Scientist: The target is a type II toxin-antitoxin system PemK/MazF family toxin from a Thorarchaeota archaeon: MKHIQVRIRDIVYFDLGETRGHETNKTRPCLVTAIPSEAPHGKGPAGMVVVLPLTSSQHNFWTEVRVRKKGKMKNDSFVLCHQIRALDSSRAERRIAEIGSREMKRVKQVLRIMLGI

The starting nanobody, numbered sequentially along its chain, is: QVQLQESGGGLVQAGGSLRLSCAASGRTDSINITGWFRQAPGKEREFVAAINWIADNTYDADSVKGRFAISRDNAKNTVYLQMNSLKPEDTAVYYCAAVRPGGKVDRPSNYDYWGQGTQVTVSS

Colleague: The structures, and every verdict on whether binding rises, falls or holds, are computed rather than measured.

Scientist: What's the effect of tyrosine in place of the binder's Asn32 and methionine in place of Asn57?

Colleague: Strongly positive, by prediction. Both asparagines only graze the target. Tyr32 in CDR1 rests against the target's Ile113, and Met57 in CDR2 against its Gln58, Arg66 and Phe78. Larger, less polar side chains probably bury more surface, though either could be responsible. This mutant becomes the current lead.

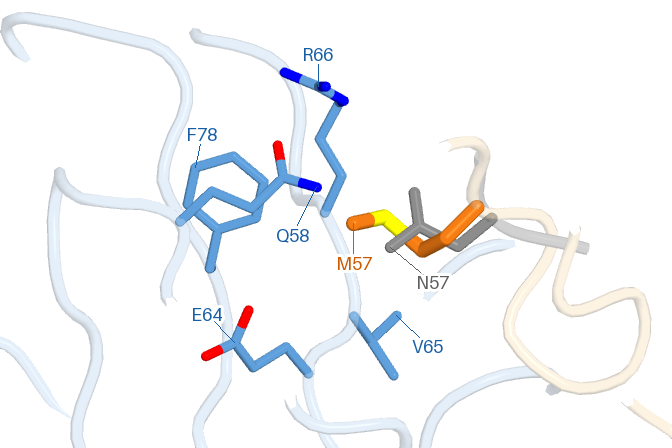
Methionine in place of Asn57, with the old side chain gray, the new one orange, and target residues including Gln58, Arg66 and Phe78 blue. These views use one predicted model apiece and draw its polar contacts as dashes; the text counts only contacts that most of the models share.

Scientist: Is threonine in place of Gly103, with glutamine in place of Asp106, worth it?

Colleague: Probably not; binding is predicted to fall sharply. In CDR3, Thr103 keeps the backbone hydrogen bond to the target's Trp62, but Gln106 loses the bond aspartate makes to the target's Asn60. That loss may contribute.

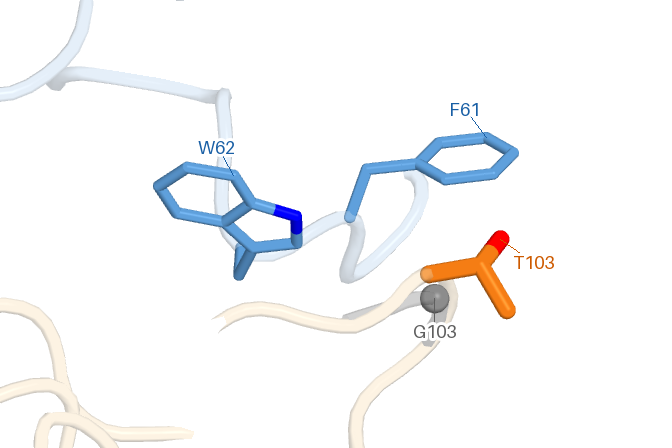
Threonine in place of Gly103, with target Phe61 and Trp62.

Scientist: What should I expect from tryptophan in place of Tyr32 and aspartate in place of Gly103?

Colleague: They are expected to diminish binding. Trp32 still meets the target's Ile113, while Asp103 keeps the backbone bond and adds contact with the target's Phe61. The contacts don't explain the drop, although a charge beside an aromatic ring could be costly.

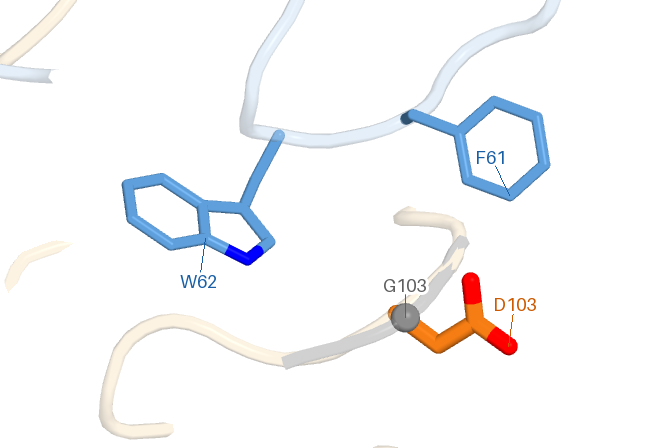
Aspartate in place of Gly103, with target Phe61 and Trp62.

Scientist: Does asparagine in place of Tyr59, with isoleucine in place of Val105, improve binding?

Colleague: No, a large regression is predicted. In the current lead, Tyr59 lies against the target's Asn60, while Val105 bonds to that residue backbone to backbone and touches the target's Trp62. The mutant can't be placed reliably, so its contacts are unknown.

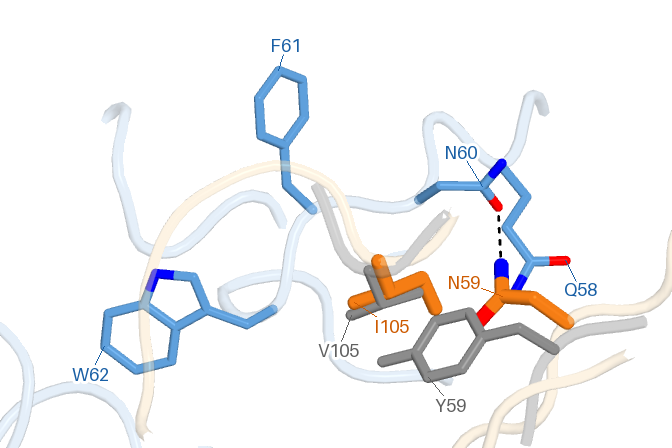
Asparagine in place of Tyr59 and isoleucine in place of Val105, with target Asn60, Phe61 and Trp62.

Scientist: Predict the consequence of arginine in place of Lys104.

Colleague: No change in engagement is expected. Lysine lies along the target's Asn60 and Phe61; arginine keeps only Phe61, while the binder's Val105 picks up contact with Asn60. Either long, basic side chain seems to serve, and the lead keeps lysine.

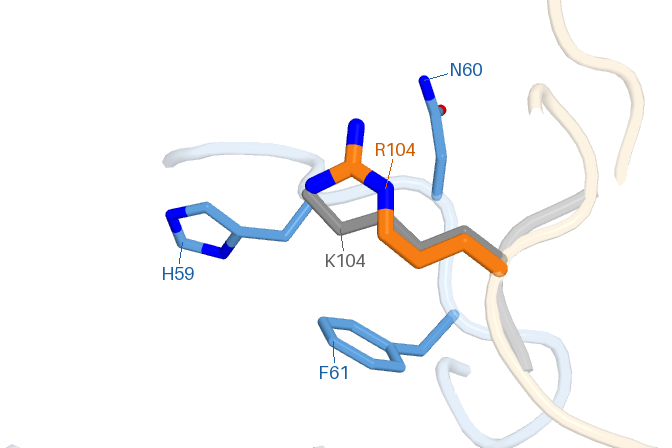
Arginine in place of Lys104, with target Asn60 and Phe61.

Scientist: Is the binder worse than the current lead with valine in place of Met57 and methionine in place of Tyr59?

Colleague: Yes, it is predicted to bind much worse, and no trustworthy arrangement emerges. Valine may be too short to span the target's Gln58, Arg66 and Phe78, and methionine offers no ring to its Asn60.

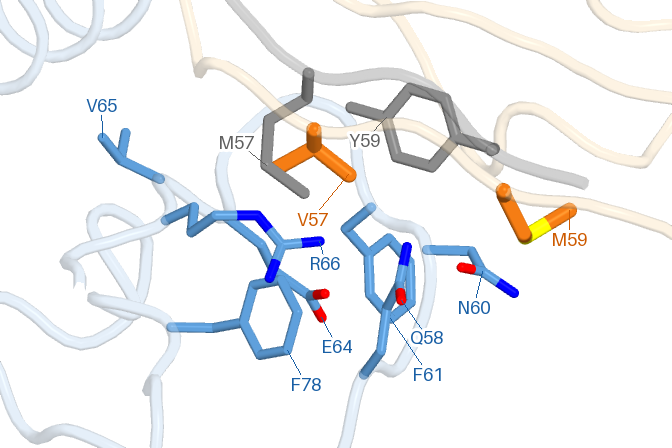
Valine in place of Met57 and methionine in place of Tyr59, with target Gln58, Asn60, Arg66 and Phe78.

Scientist: What's the effect of tryptophan in place of Tyr59 and glycine in place of Lys104?

Colleague: Strongly negative in the prediction, again without a dependable model of the complex. Tryptophan may fit poorly by the target's Asn60, and glycine removes the side chain covering its Phe61.

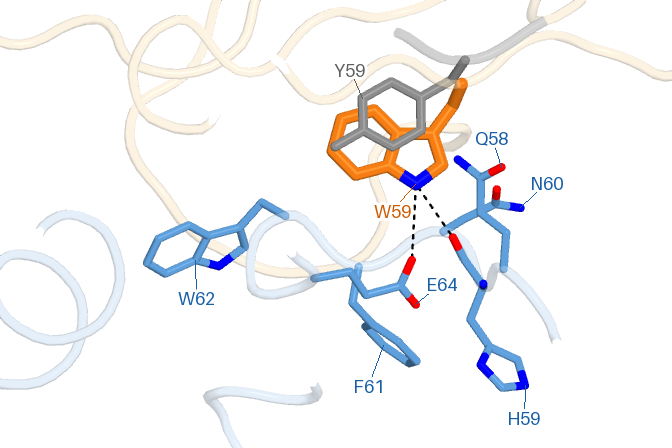
Tryptophan in place of Tyr59, with target Asn60, Phe61 and Trp62.

Scientist: I'm thinking about alanine in place of Pro101. Worth it?

Colleague: Probably, yes. A gain in binding is predicted. Proline touches the target's Trp62 and Ile113, and alanine only Trp62, so added contact isn't the explanation. Removing proline's ring may let CDR3 settle more comfortably. This mutant is now the current lead.

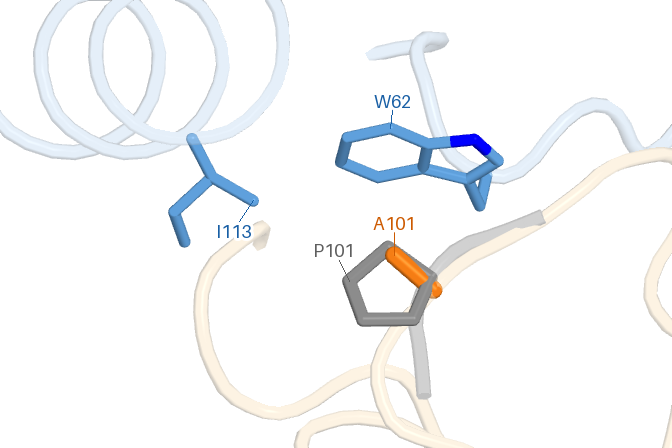
Alanine in place of Pro101, with target Trp62 and Ile113.

Scientist: What is the expected effect of phenylalanine in place of Tyr59 and arginine in place of Gly103?

Colleague: Binding is expected to diminish greatly. Phe59 keeps the target's Asn60 and adds its Gln58, and Arg103 retains the backbone bond to its Trp62, so the contacts give no clear reason. Tyrosine's hydroxyl may matter, or position 103 may need glycine's backbone freedom.

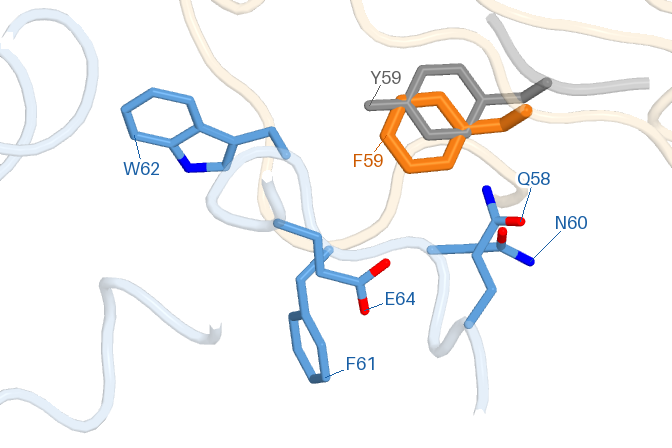
Phenylalanine in place of Tyr59, with target Gln58, Asn60 and Phe61.

Scientist: Is asparagine in place of Gly102, with arginine in place of Lys104, an improvement?

Colleague: Yes, a predicted improvement. Asn102, like glycine, only brushes the target's Trp62, and Arg104 keeps its Phe61 but gives up its Asn60. Arginine alone was neutral earlier, which points toward Asn102, perhaps through loop shape, as no contact is gained. Both substitutions join the current lead.

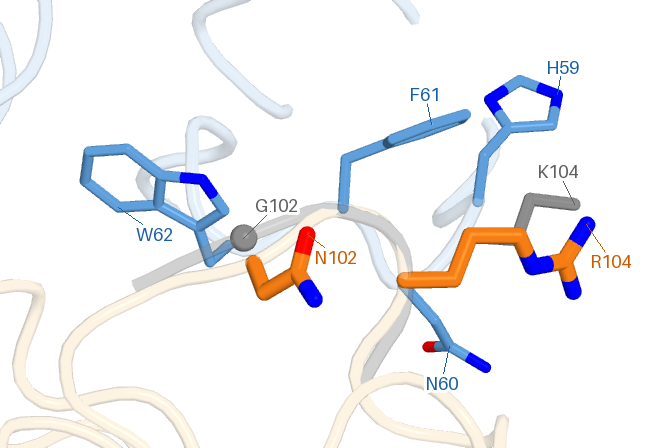
Asparagine in place of Gly102 and arginine in place of Lys104, with target Asn60, Phe61 and Trp62.

Scientist: What follows from valine in place of Ile54 and glutamate in place of Asp56?

Colleague: Engagement is predicted to stay the same. Val54 keeps the target's Ile113 but trades its Trp62 and Val110 for Gln109. Glu56 keeps the salt bridge to the target's Arg106 and adds one to its Arg102. These shifts may cancel, and neither substitution is kept.

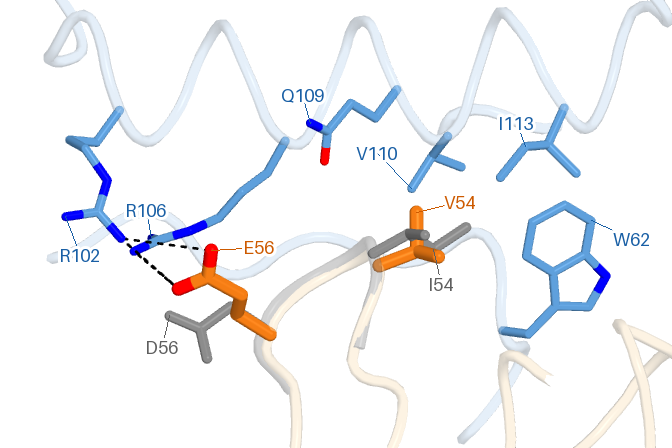
Valine in place of Ile54 and glutamate in place of Asp56, with target Trp62, Arg102, Arg106, Val110 and Ile113.

Scientist: Is the binder worse with histidine in place of Tyr32 and glutamine in place of Asn52?

Colleague: Yes, far worse by prediction. His32 scarcely reaches the target's Ile113, where tyrosine sits snugly. Gln52 preserves the hydrogen bond to the backbone of the target's Trp62, but its extra length may displace CDR2, whose contacts rearrange.

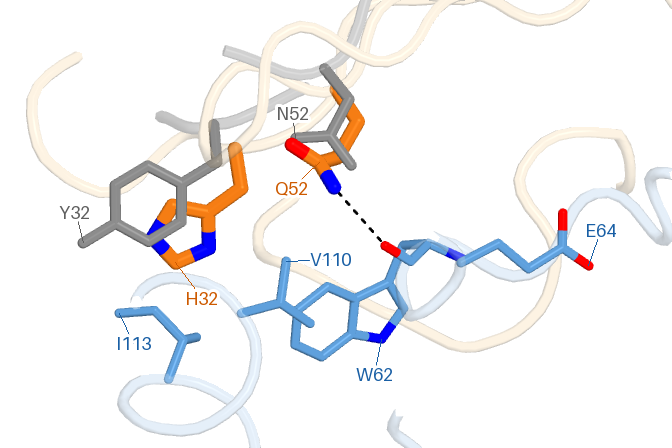
Histidine in place of Tyr32 and glutamine in place of Asn52, with target Trp62 and Ile113.

Scientist: What's the effect of phenylalanine in place of Asn52 and valine in place of Met57?

Colleague: The predicted effect is strongly negative. Phe52 exchanges the hydrogen bond for nonpolar contact with the target's Trp62, Val110 and Ile113. Val57 loses the target's Gln58, Arg66 and Phe78. The binder shifts, bringing its Lys65 near the target's Arg66, where like charges could repel.

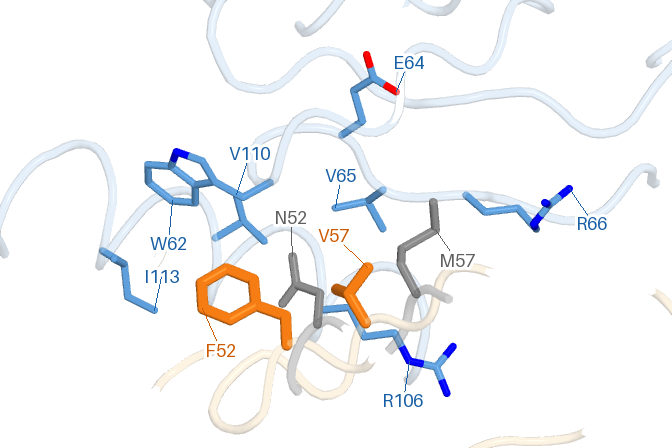
Phenylalanine in place of Asn52 and valine in place of Met57, with target Trp62, Val65, Arg66 and Ile113.

Scientist: Is isoleucine in place of Ser30, with glutamate in place of Asp56, worthwhile?

Colleague: Not for binding; no change is expected. Position 30 makes no lasting contact either way, and Glu56 pairs with the target's Arg106 just as aspartate does. Either acid seems adequate, and the current lead stands.

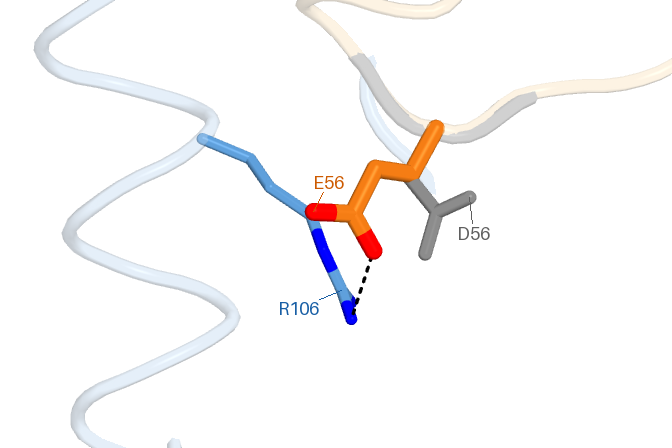
Glutamate in place of Asp56, with target Arg106.

Scientist: What should I expect from leucine in place of Ile33 and glutamate in place of Arg100?

Colleague: Much weaker binding is expected. Leu33 makes fuller contact with the target's Trp62, and neither residue at 100 steadily touches the target. Contacts don't account for this; the charge reversal or leucine's different branching might disturb the binder's loops.

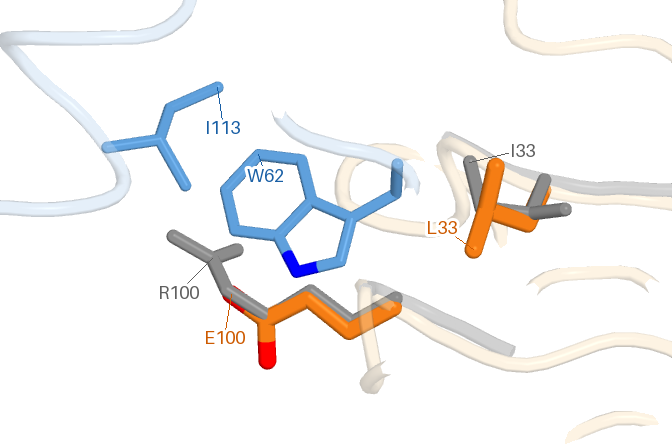
Leucine in place of Ile33 and glutamate in place of Arg100, with target Trp62 and Ile113.

Scientist: Does phenylalanine in place of Asn52 improve binding on its own?

Colleague: No, the prediction is a regression. The ring meets the target's Trp62 and Ile113, apparently without repaying the lost hydrogen bond. The fall is milder than with Val57 alongside, suggesting that shortening Met57 has its own cost.

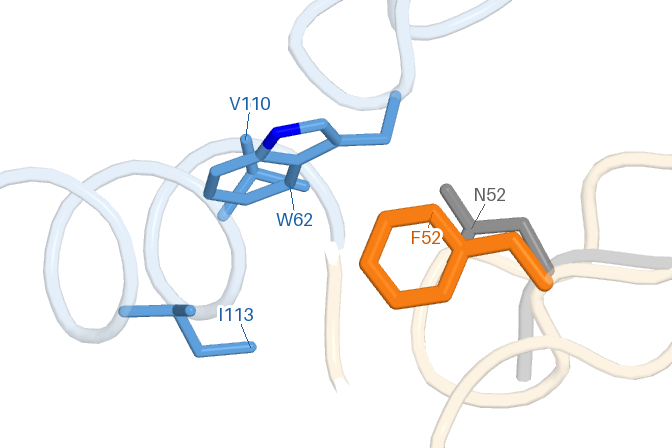
Phenylalanine in place of Asn52, with target Trp62, Val110 and Ile113.

Scientist: Predict the consequence of lysine in place of Arg104 and glutamate in place of Ser109.

Colleague: No change in engagement is predicted. Lys104 keeps the target's Phe61 and regains its Asn60, while position 109 has no steady contact before or after. Lysine and arginine again look interchangeable, and the current lead stays.

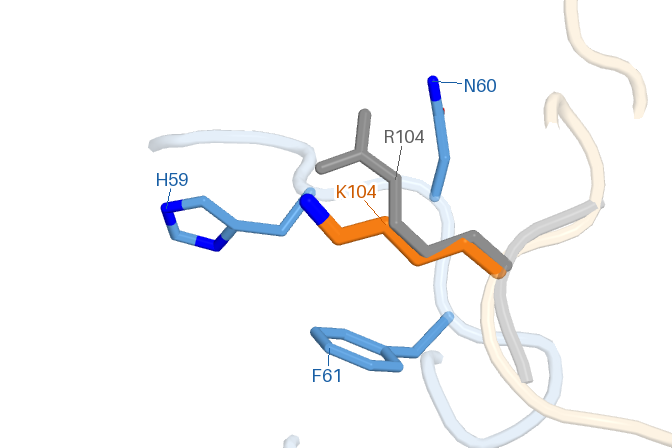
Lysine in place of Arg104, with target Asn60 and Phe61.

Scientist: Which design is best overall?

Colleague: The one carrying Tyr32, Met57, Ala101, Asn102 and Arg104. It is predicted to bind far better than the start, with a confidently modelled interface: QVQLQESGGGLVQAGGSLRLSCAASGRTDSIYITGWFRQAPGKEREFVAAINWIADMTYDADSVKGRFAISRDNAKNTVYLQMNSLKPEDTAVYYCAAVRANGRVDRPSNYDYWGQGTQVTVSS

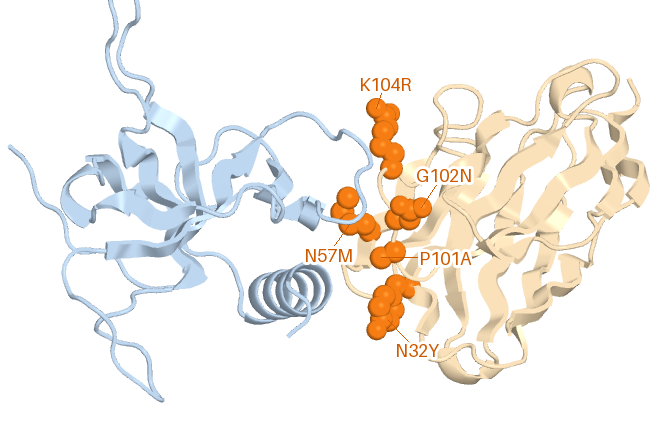
The final complex, with the target pale blue, the binder pale orange and the side chains that differ from the start as orange spheres.

Scientist: What does this target want from a binder?

Colleague: The predictions favor hydrogen bonds to the target's loop from Asn60 to Trp62, made by the binder's Asn52, Asp106 and the backbones of Gly103 and Val105. Around these they favor Tyr59 against the target's Asn60, lysine or arginine at 104 against its Phe61, and alanine over proline at 101 beside its Trp62, with Asn102 next door.

The target's helix suits largely nonpolar side chains at binder positions 32 and 54 by its Ile113, and an acid at 56 for its Arg106. Its strand residues Val65, Arg66 and Phe78 suit the long, flexible Met57.

The predictions disfavor enlarging Asn52 or shortening Met57. Every mutant that replaces Tyr59 or Gly103 also fares worse, as does the one replacing Ile33 and Arg100, though paired substitutions leave the individual blame uncertain.